Engineer: The binder covers a surface of strands and loops on the actinomycete immunity protein Imm1, where hydrophobic side chains lie beside acidic ones.

The target sequence is: MSSPVHHLTVIRYPADRPGDTVVTVEPTWDDVAAAVSRLDDHEFPIVELSCTEHDDDEALLVIGGRGRYALTQSVPGWQFSDPSRPDREVRLWTSDQGYFCTEREIITDLGLVLRIVEEFYRTGSYDGLDRFAGVADDSEVTP

The starting minibinder, our first parent sequence, is: MKKKRKMKFLFNLNDKRDRDLFRWFLKKALRAVSRYSSVSASIYFFSDDGKDYAVLKTEREID

Predicted complex (target, then binder):
């Protein structure tokens, strides 16, 4: 039983520059969950999950950390959004660089982030991920 | 009436890692533009206090 996710890519900005990129081929769920849980909006700002069939247009980015996470397709497409939240611009990865979005696209609960990422890990698809939008916490989401 | 999805990144081009990431995301953007007529990309360069920056924007029309 393999996942459709073929590559797990972790962007690292260690304190003693330069940063690097680490790729795990055929990652386990435990590999993915650990990488996402390590996100800290600073030294570990970005994780990417790429599907096995060579098309990183479908890859999922998880950006942020420390209670502010954005989930988006790596090119414009699917993104997590809760339209009930403010349309105020924010920047993740807070330094001289960054990813720009609004509070609508921010998840604050790592548990919810992990549930969404796990669904993508199992399916390789954005189908059904919108069901997580507008949920106050992950106890209200039934997969 | 199509909706547009937007992505926006800022990179510090004086930083080697940011240059590498800029190239990585730019490559993704260019591949998407070449595959889908509904995707566009633009780059804005500016200098501030002796540093060079790039803003990468991509947009896609979504039904």
């Amino acid at each position: 039983m393999s996942s459709p996710v073929h590559h797990l890519t972790v962007i690292r900005y260690p304190a003693d520059r330069p940063g690097d990129t680490v790729v795990t081929v055929e990652p386990t769920w435990d590999d993915v969950a650990a990488a996402v849980s390590r996100l800290d909006d600073h030294e570990f700002p970005i994780v990417e999950l790429s599907c096995t069939e060579h098309d990183d247009d479908e890859a999922l980015l998880v950006i942020g950390g420390r209670g502010r996470y954005a989930l988006t397709q790596s090119v414009p497409g699917w993104q997590f959004s809760d339209p009930s939240r403010p349309d105020r611009e924010v920047r993740l990865w807070t330094s001289d660089q960054g990813y720009f979005c609004t509070e609508r696209e921010i998840i604050t609960d790592l548990g919810l982030v992990l549930r969404i990422v796990e669904e993508f890990y199992r399916t390789g698809s954005y189908d059904g991920l919108d069901r997580f939008a507008g949920v106050a916490d992950d106890s209200e989401v039934t997969p | 009436m199509k909706k547009k999805r937007k992505m926006k990144f800022l990179f510090n081009l004086n930083d080697k890692r940011d240059r590498d990431l800029f190239r990585w995301f730019l490559k993704k953007a260019l591949r998407a533009v070449s595959r889908y007529s509904s995707v566009s990309a633009s780059i804005y360069f500016f200098s501030d206090d002796g540093k060079d920056y790039a803003v990468l924007k991509t947009e896609r029309e979504i039904d």

Analyst: All structures and effects here come from computation, not experiment. Mutations are always in the binder, and the partners they touch belong to the target.

Engineer: Binder helix residue F25 rests on target I46 and L61, while R35 forms salt bridges with D55 and D57. Does F25→Y with R35→F improve or worsen binding?

Analyst: It is predicted to worsen it. Y25 hydrogen-bonds to E48 but leaves I46, and F35 only grazes the acidic loop. Losing the salt bridges is a plausible cost, though the mutations aren't tested separately.

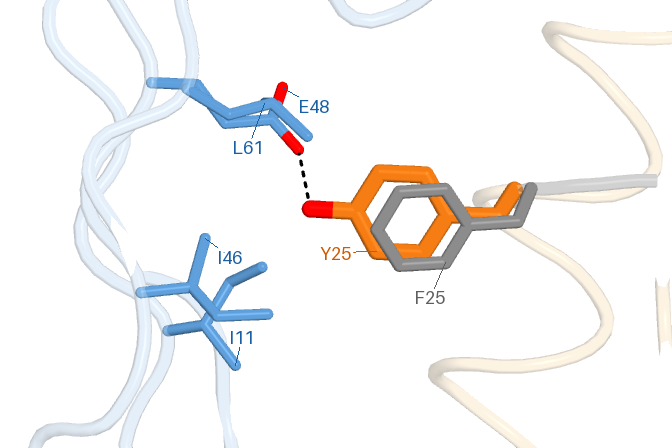
F25→Y near target I11, I46, E48 and L61, with the old side chain gray, the new one orange and target residues blue. Dashes in these pictures mark polar contacts in a single prediction; the description keeps to bonds found in a majority of the models.

Engineer: Also in the helix, L21 touches I11, Y13 and W93, and A32 touches V75. Should I expect L21→W with A32→V to leave binding intact?

Analyst: Expect a change for the worse. W21 exchanges W93 for target T21, while V32 stays on V75. Either larger side chain may fit less comfortably.

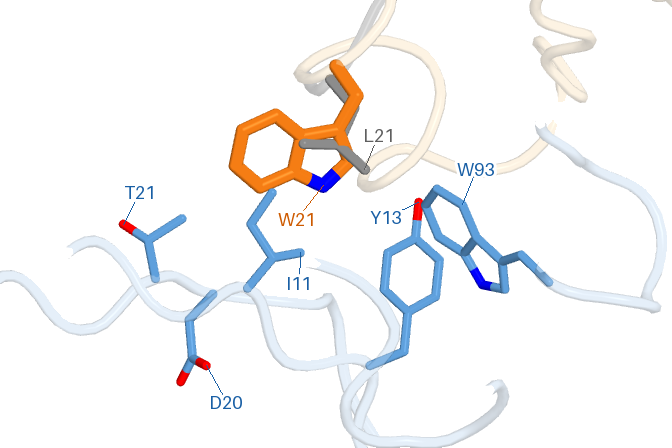
L21→W near target I11, Y13, T21 and W93.

Engineer: L10, in the first strand, lies against Q97 and F100 and pairs its backbone with G98. Would ordering L10→K give me a better binder?

Analyst: Yes, a better one by prediction, and it becomes the parent sequence. K10 keeps those contacts, as lysine's long hydrocarbon stem allows. Along the strand, K8 gains a salt bridge with E89, M7 reaches Y99 and K6's backbone bonds to Q79, so the benefit may be indirect.

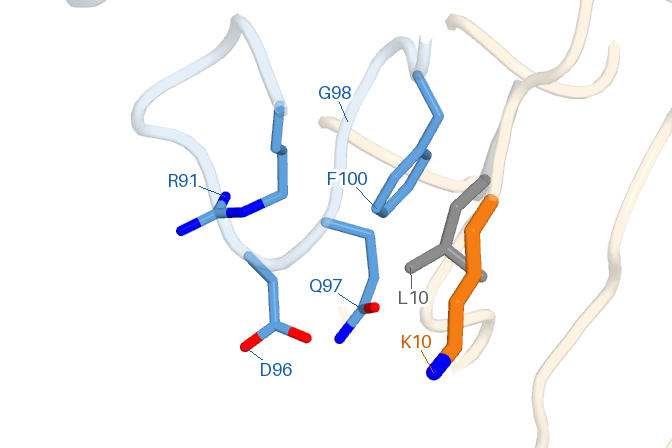
L10→K near target Q97, G98 and F100.

Engineer: Binder loop residue D15 sits against the similarly charged D96. Does D15→N represent an improvement?

Analyst: No, modelled binding is neither better nor worse. N15 removes the repulsion but hardly reaches D96, so the effects may cancel.

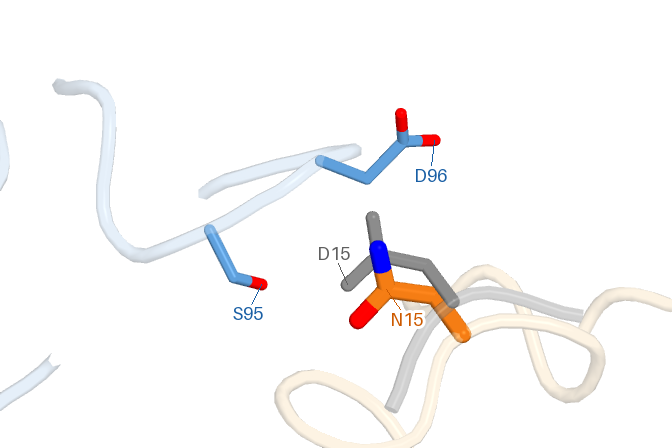
D15→N near target S95 and D96.

Engineer: In the first strand, K6 bonds to Q79 through its backbone, and F9 lies against I63 and Y99. Is binding lower or higher after K6→E with F9→M?

Analyst: Lower, the predictions say. E6 has no lasting contact, and M9 keeps Y99 but loses I63. A flexible methionine may fill that hydrophobic site less well than a ring, although E6 could also contribute.

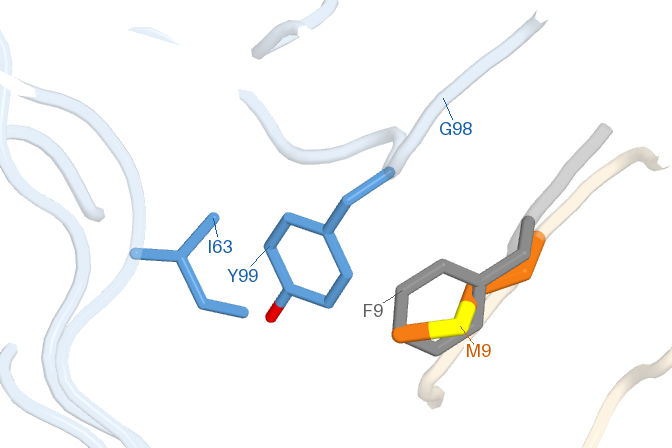
F9→M near target I63, G98 and Y99.

Engineer: M7 touches S74, P76 and Y99, and Y53, in the third strand, touches Q97. Does M7→N with Y53→N leave binding unchanged?

Analyst: No, computed binding goes down. N7 hydrogen-bonds to T72, Y99 and the backbone of Q73 and S74, while N53 loses contact. Polar groups must shed water to bind, so the new bonds may not repay the lost nonpolar surface.

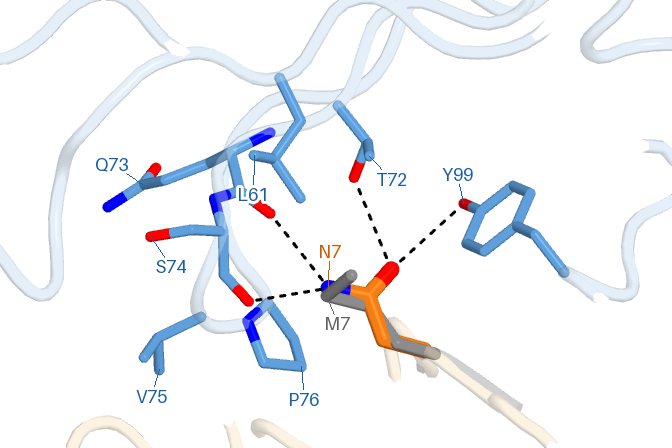
M7→N near target T72, Q73, S74, P76 and Y99.

Engineer: R5 lies along P76, G77 and Q79, bonding to G77's backbone, and F9 touches I63 and Y99. Can you tell me whether R5→Q with F9→M improves or worsens binding?

Analyst: It worsens predicted binding. The shorter Q5 loses Q79 and the hydrogen bond. M9 gains T94 but again misses I63. Either loss could be responsible.

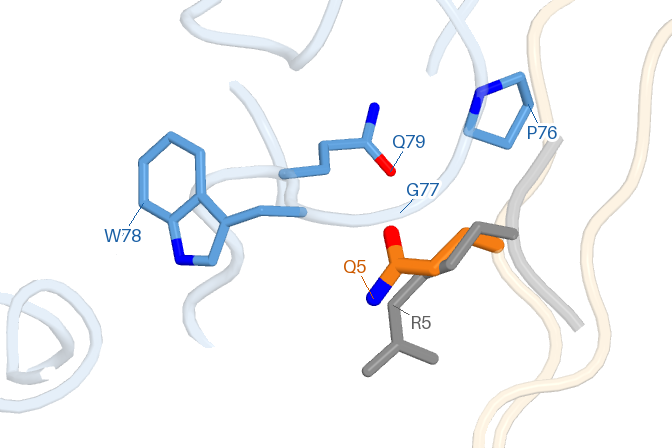
R5→Q near target P76, G77 and Q79.

Engineer: K8 forms a salt bridge with E89, and both leans on F100 and pairs with its backbone. Should I expect K8→Q to change binding?

Analyst: Yes, for the worse in the model. Q8 preserves the F100 contacts but cannot form the salt bridge. As the only mutation, it suggests that positive charge matters here.

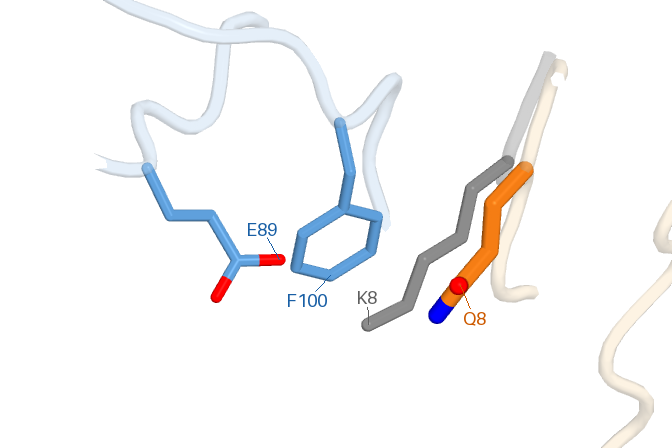
K8→Q near target E89 and F100.

Engineer: Binder D20 has no stable partner, F25 touches I46 and L61, and third-strand T58 touches P76. Would ordering D20→L, F25→I and T58→M together give me a better binder?

Analyst: No, the prediction is an equivalent binder. L20 reaches target G19 and D20, I25 loses contact, and M58 stays on P76. Gains may offset losses, or the ring at 25 may be dispensable.

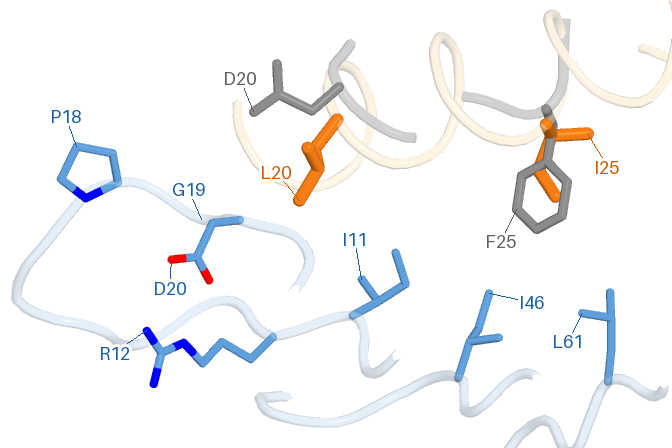
D20→L and F25→I near target G19, D20, I46 and L61.

Engineer: K10 touches Q97 and F100 and pairs with G98, L21 meets I11 and Y13, and A32 meets V75. Is the variant with K10→R, L21→A and A32→G an improvement?

Analyst: No, a predicted regression. R10 bonds to D96's backbone but approaches the positive R91, while A21 and G32 scarcely reach their partners. Repulsion, lost packing and glycine's tendency to loosen a helix could each contribute.

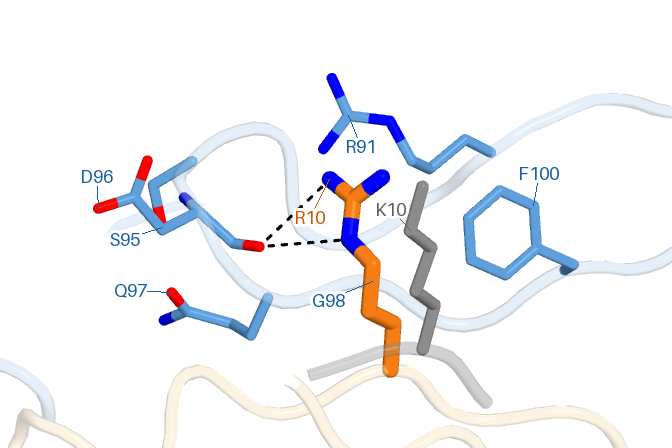
K10→R near target R91, D96, G98 and F100.

Engineer: F9 sits against I63 and Y99. Is binding lower or higher after F9→Y alone?

Analyst: Computed binding is lower. Y9 keeps Y99 but loses I63, and binder K6 and M7 lose contacts too. The site seems to accommodate even an added hydroxyl poorly.

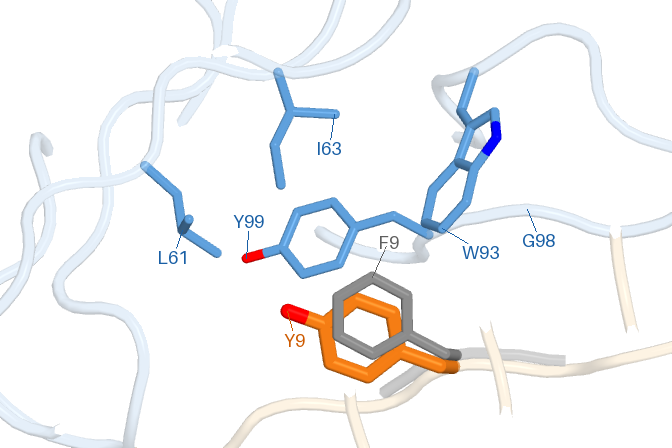
F9→Y near target L61, I63, W93 and Y99.

Engineer: Helix residue D18 hydrogen-bonds to S95 and Q97's backbone, close to the negative D96. Does D18→N leave binding unchanged?

Analyst: Yes, it is modelled as essentially unchanged. N18 bonds to Y13 and Q97 instead, apparently an even trade in this parent sequence.

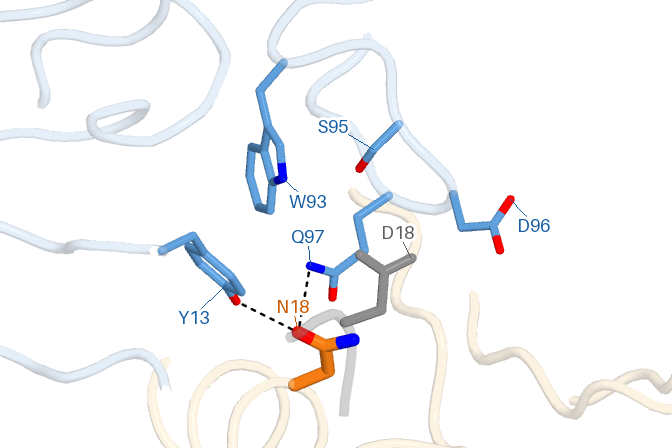
D18→N near target Y13, S95, D96 and Q97.

Engineer: Does F9→K, replacing the ring that touches I63 and Y99, improve or worsen binding?

Analyst: It is expected to worsen it. K9 only brushes G98 and Y99. A charged tip probably suits this hydrophobic site poorly, and I63 is lost, as with tyrosine and methionine.

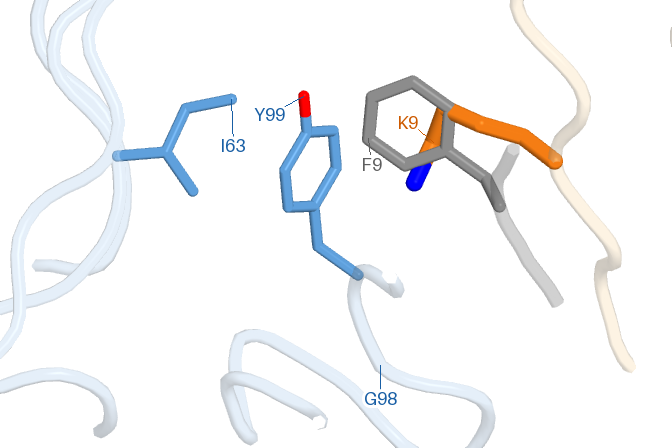
F9→K near target I63, G98 and Y99.

Engineer: K6 has its backbone bond to Q79, and helix residue R17 touches Y13. Should I expect K6→R with R17→D to leave binding intact?

Analyst: Expect a change for the better, and this design becomes the parent sequence. R6 has no persistent contact, D17 keeps Y13 and adds a bond to G19's backbone, and binder L21 reaches I46. The helix may settle more favorably, but neither mutation can be credited alone.

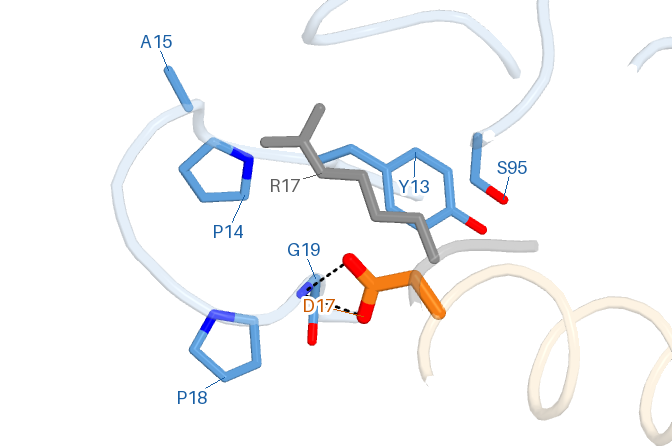
R17→D near target Y13, P18 and G19.

Engineer: M7 now touches S74, V75 and P76, D15 is near D96, and T58 touches P76. Would ordering M7→V, D15→N and T58→I together give me a better binder?

Analyst: Yes, a better predicted binder, and the new parent sequence. V7 nestles against T72, P76 and Y99, N15 meets D96 without repulsion, and I58 stays on P76. Binder F9 also gains T94. Valine and isoleucine favor strands and may present better nonpolar surfaces. D15→N alone looked neutral earlier, but the contributions here remain unresolved.

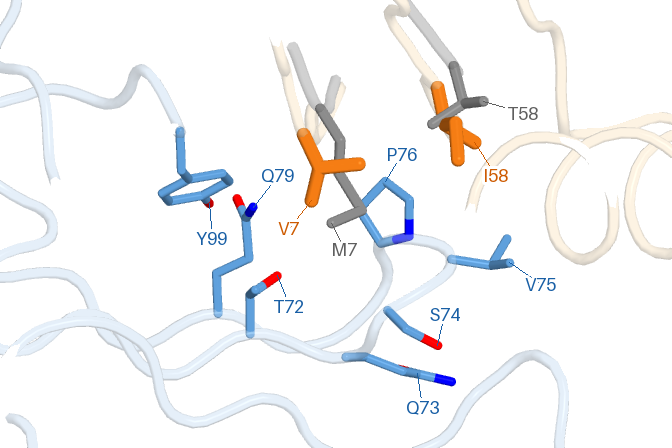
M7→V and T58→I near target T72, P76 and Y99.

Engineer: R6's backbone bonds to Q79, F9 touches I63, T94 and Y99, and N12 bonds to D96 and touches Q97. Do R6→K, F9→M and N12→S together represent an improvement?

Analyst: No, a large predicted regression. K6 keeps the backbone bond, but M9 retains only Y99 and the shorter S12 loses contact. Weakening both the hydrophobic site and the hold on the D96 loop may explain the size.

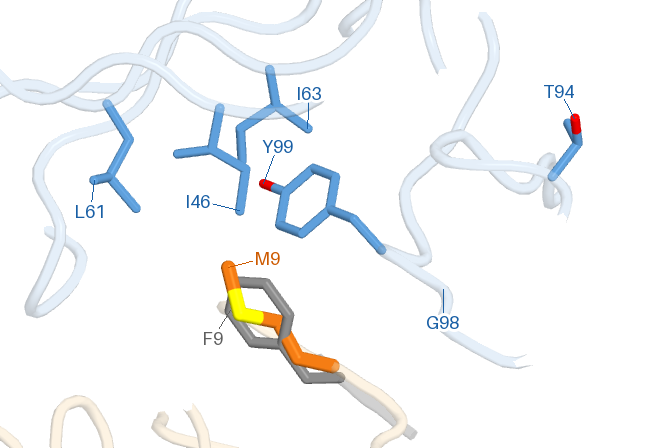
F9→M near target I63, T94 and Y99.

Engineer: S47, in the second strand, has no regular target contact, and Y53 touches Q97. Is binding lower or higher after S47→F with Y53→F?

Analyst: Neither; it is computed to be about the same. F47 stays off the interface and F53 still meets Q97, suggesting that the hydroxyl at 53 is unnecessary.

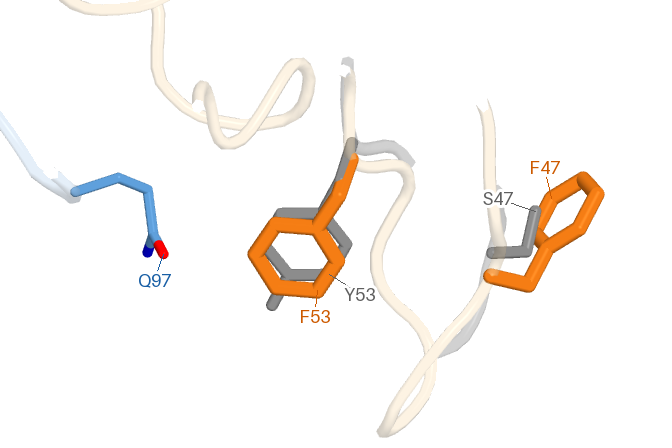
Y53→F and S47→F, with target Q97.

Engineer: In this parent sequence, D18 bonds to S95 through both side chain and backbone, and to D96's backbone. Does D18→N leave binding unchanged here?

Analyst: No, predicted binding goes down. N18 again turns to Y13 and Q97, while binder F9 loses T94 and N15 loses D96. The trade that was neutral earlier perhaps now disrupts a better-fitted network.

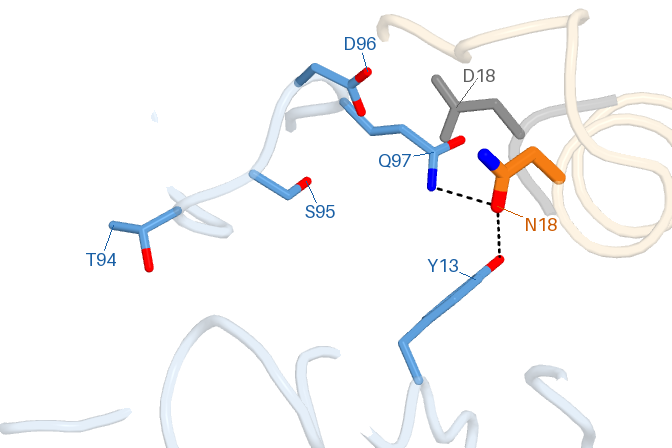
D18→N near target Y13, S95, D96 and Q97.

Engineer: V7 touches T72, P76 and Y99, first-strand F11 skims Q97, and R35 forms salt bridges with D55 and D57. Do V7→I, F11→N and R35→F together improve or worsen binding?

Analyst: They worsen predicted binding greatly. I7 trades Y99 for S74, N11 makes no lasting contact, and F35 forfeits the salt bridges. Binder N12 also lets go of D96 and Q97. F11 might support the binder's own fold, but the causes can't be separated.

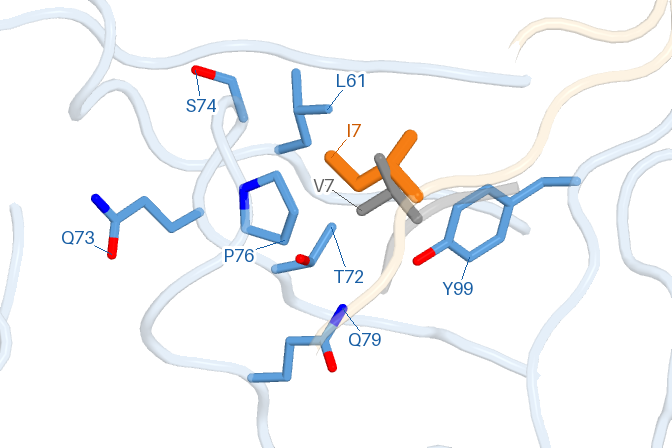
V7→I near target T72, S74, P76 and Y99.

Engineer: Which design comes out best overall?

Analyst: The one carrying K6→R, L10→K, R17→D, M7→V, D15→N and T58→I. It is predicted to bind far better than the start, with a confidently modelled interface.

Its sequence is: MKKKRRVKFKFNLNNKDDRDLFRWFLKKALRAVSRYSSVSASIYFFSDDGKDYAVLKIEREID

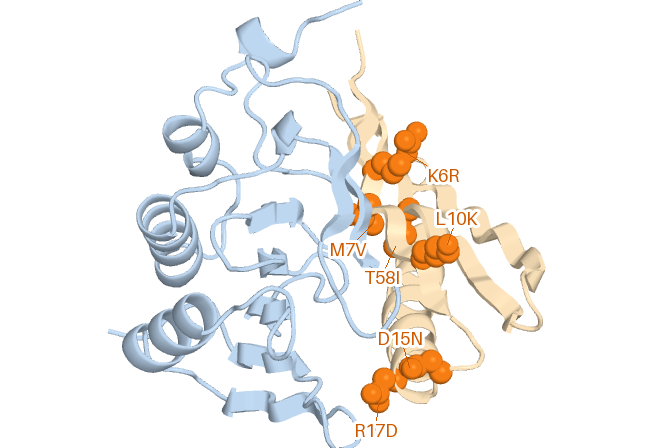
The final complex, with the target pale blue, the binder pale orange and side chains that differ from the start as orange spheres.

Engineer: So what does this target want from a binder?

Analyst: The predictions favor a strand whose backbone pairs with target G98 and F100. Along it, single mutations support a positive residue at binder position 8 facing E89, phenylalanine at 9 against I63 and Y99, and lysine over leucine at 10. In the best design, aspartate at 18 is preferred for holding the S95 loop.

Combined mutations give weaker support for valine at 7 and isoleucine at 58 around P76, asparagine at 12 beside D96, aspartate at 17 near G19, leucine at 21, alanine at 32, and arginine at 35 facing D55 and D57.

The predictions argue against tyrosine, lysine and probably methionine at 9, against removing the charge at 8 or possibly 35, and against assuming that extra hydrogen bonds will make up for lost hydrophobic contact.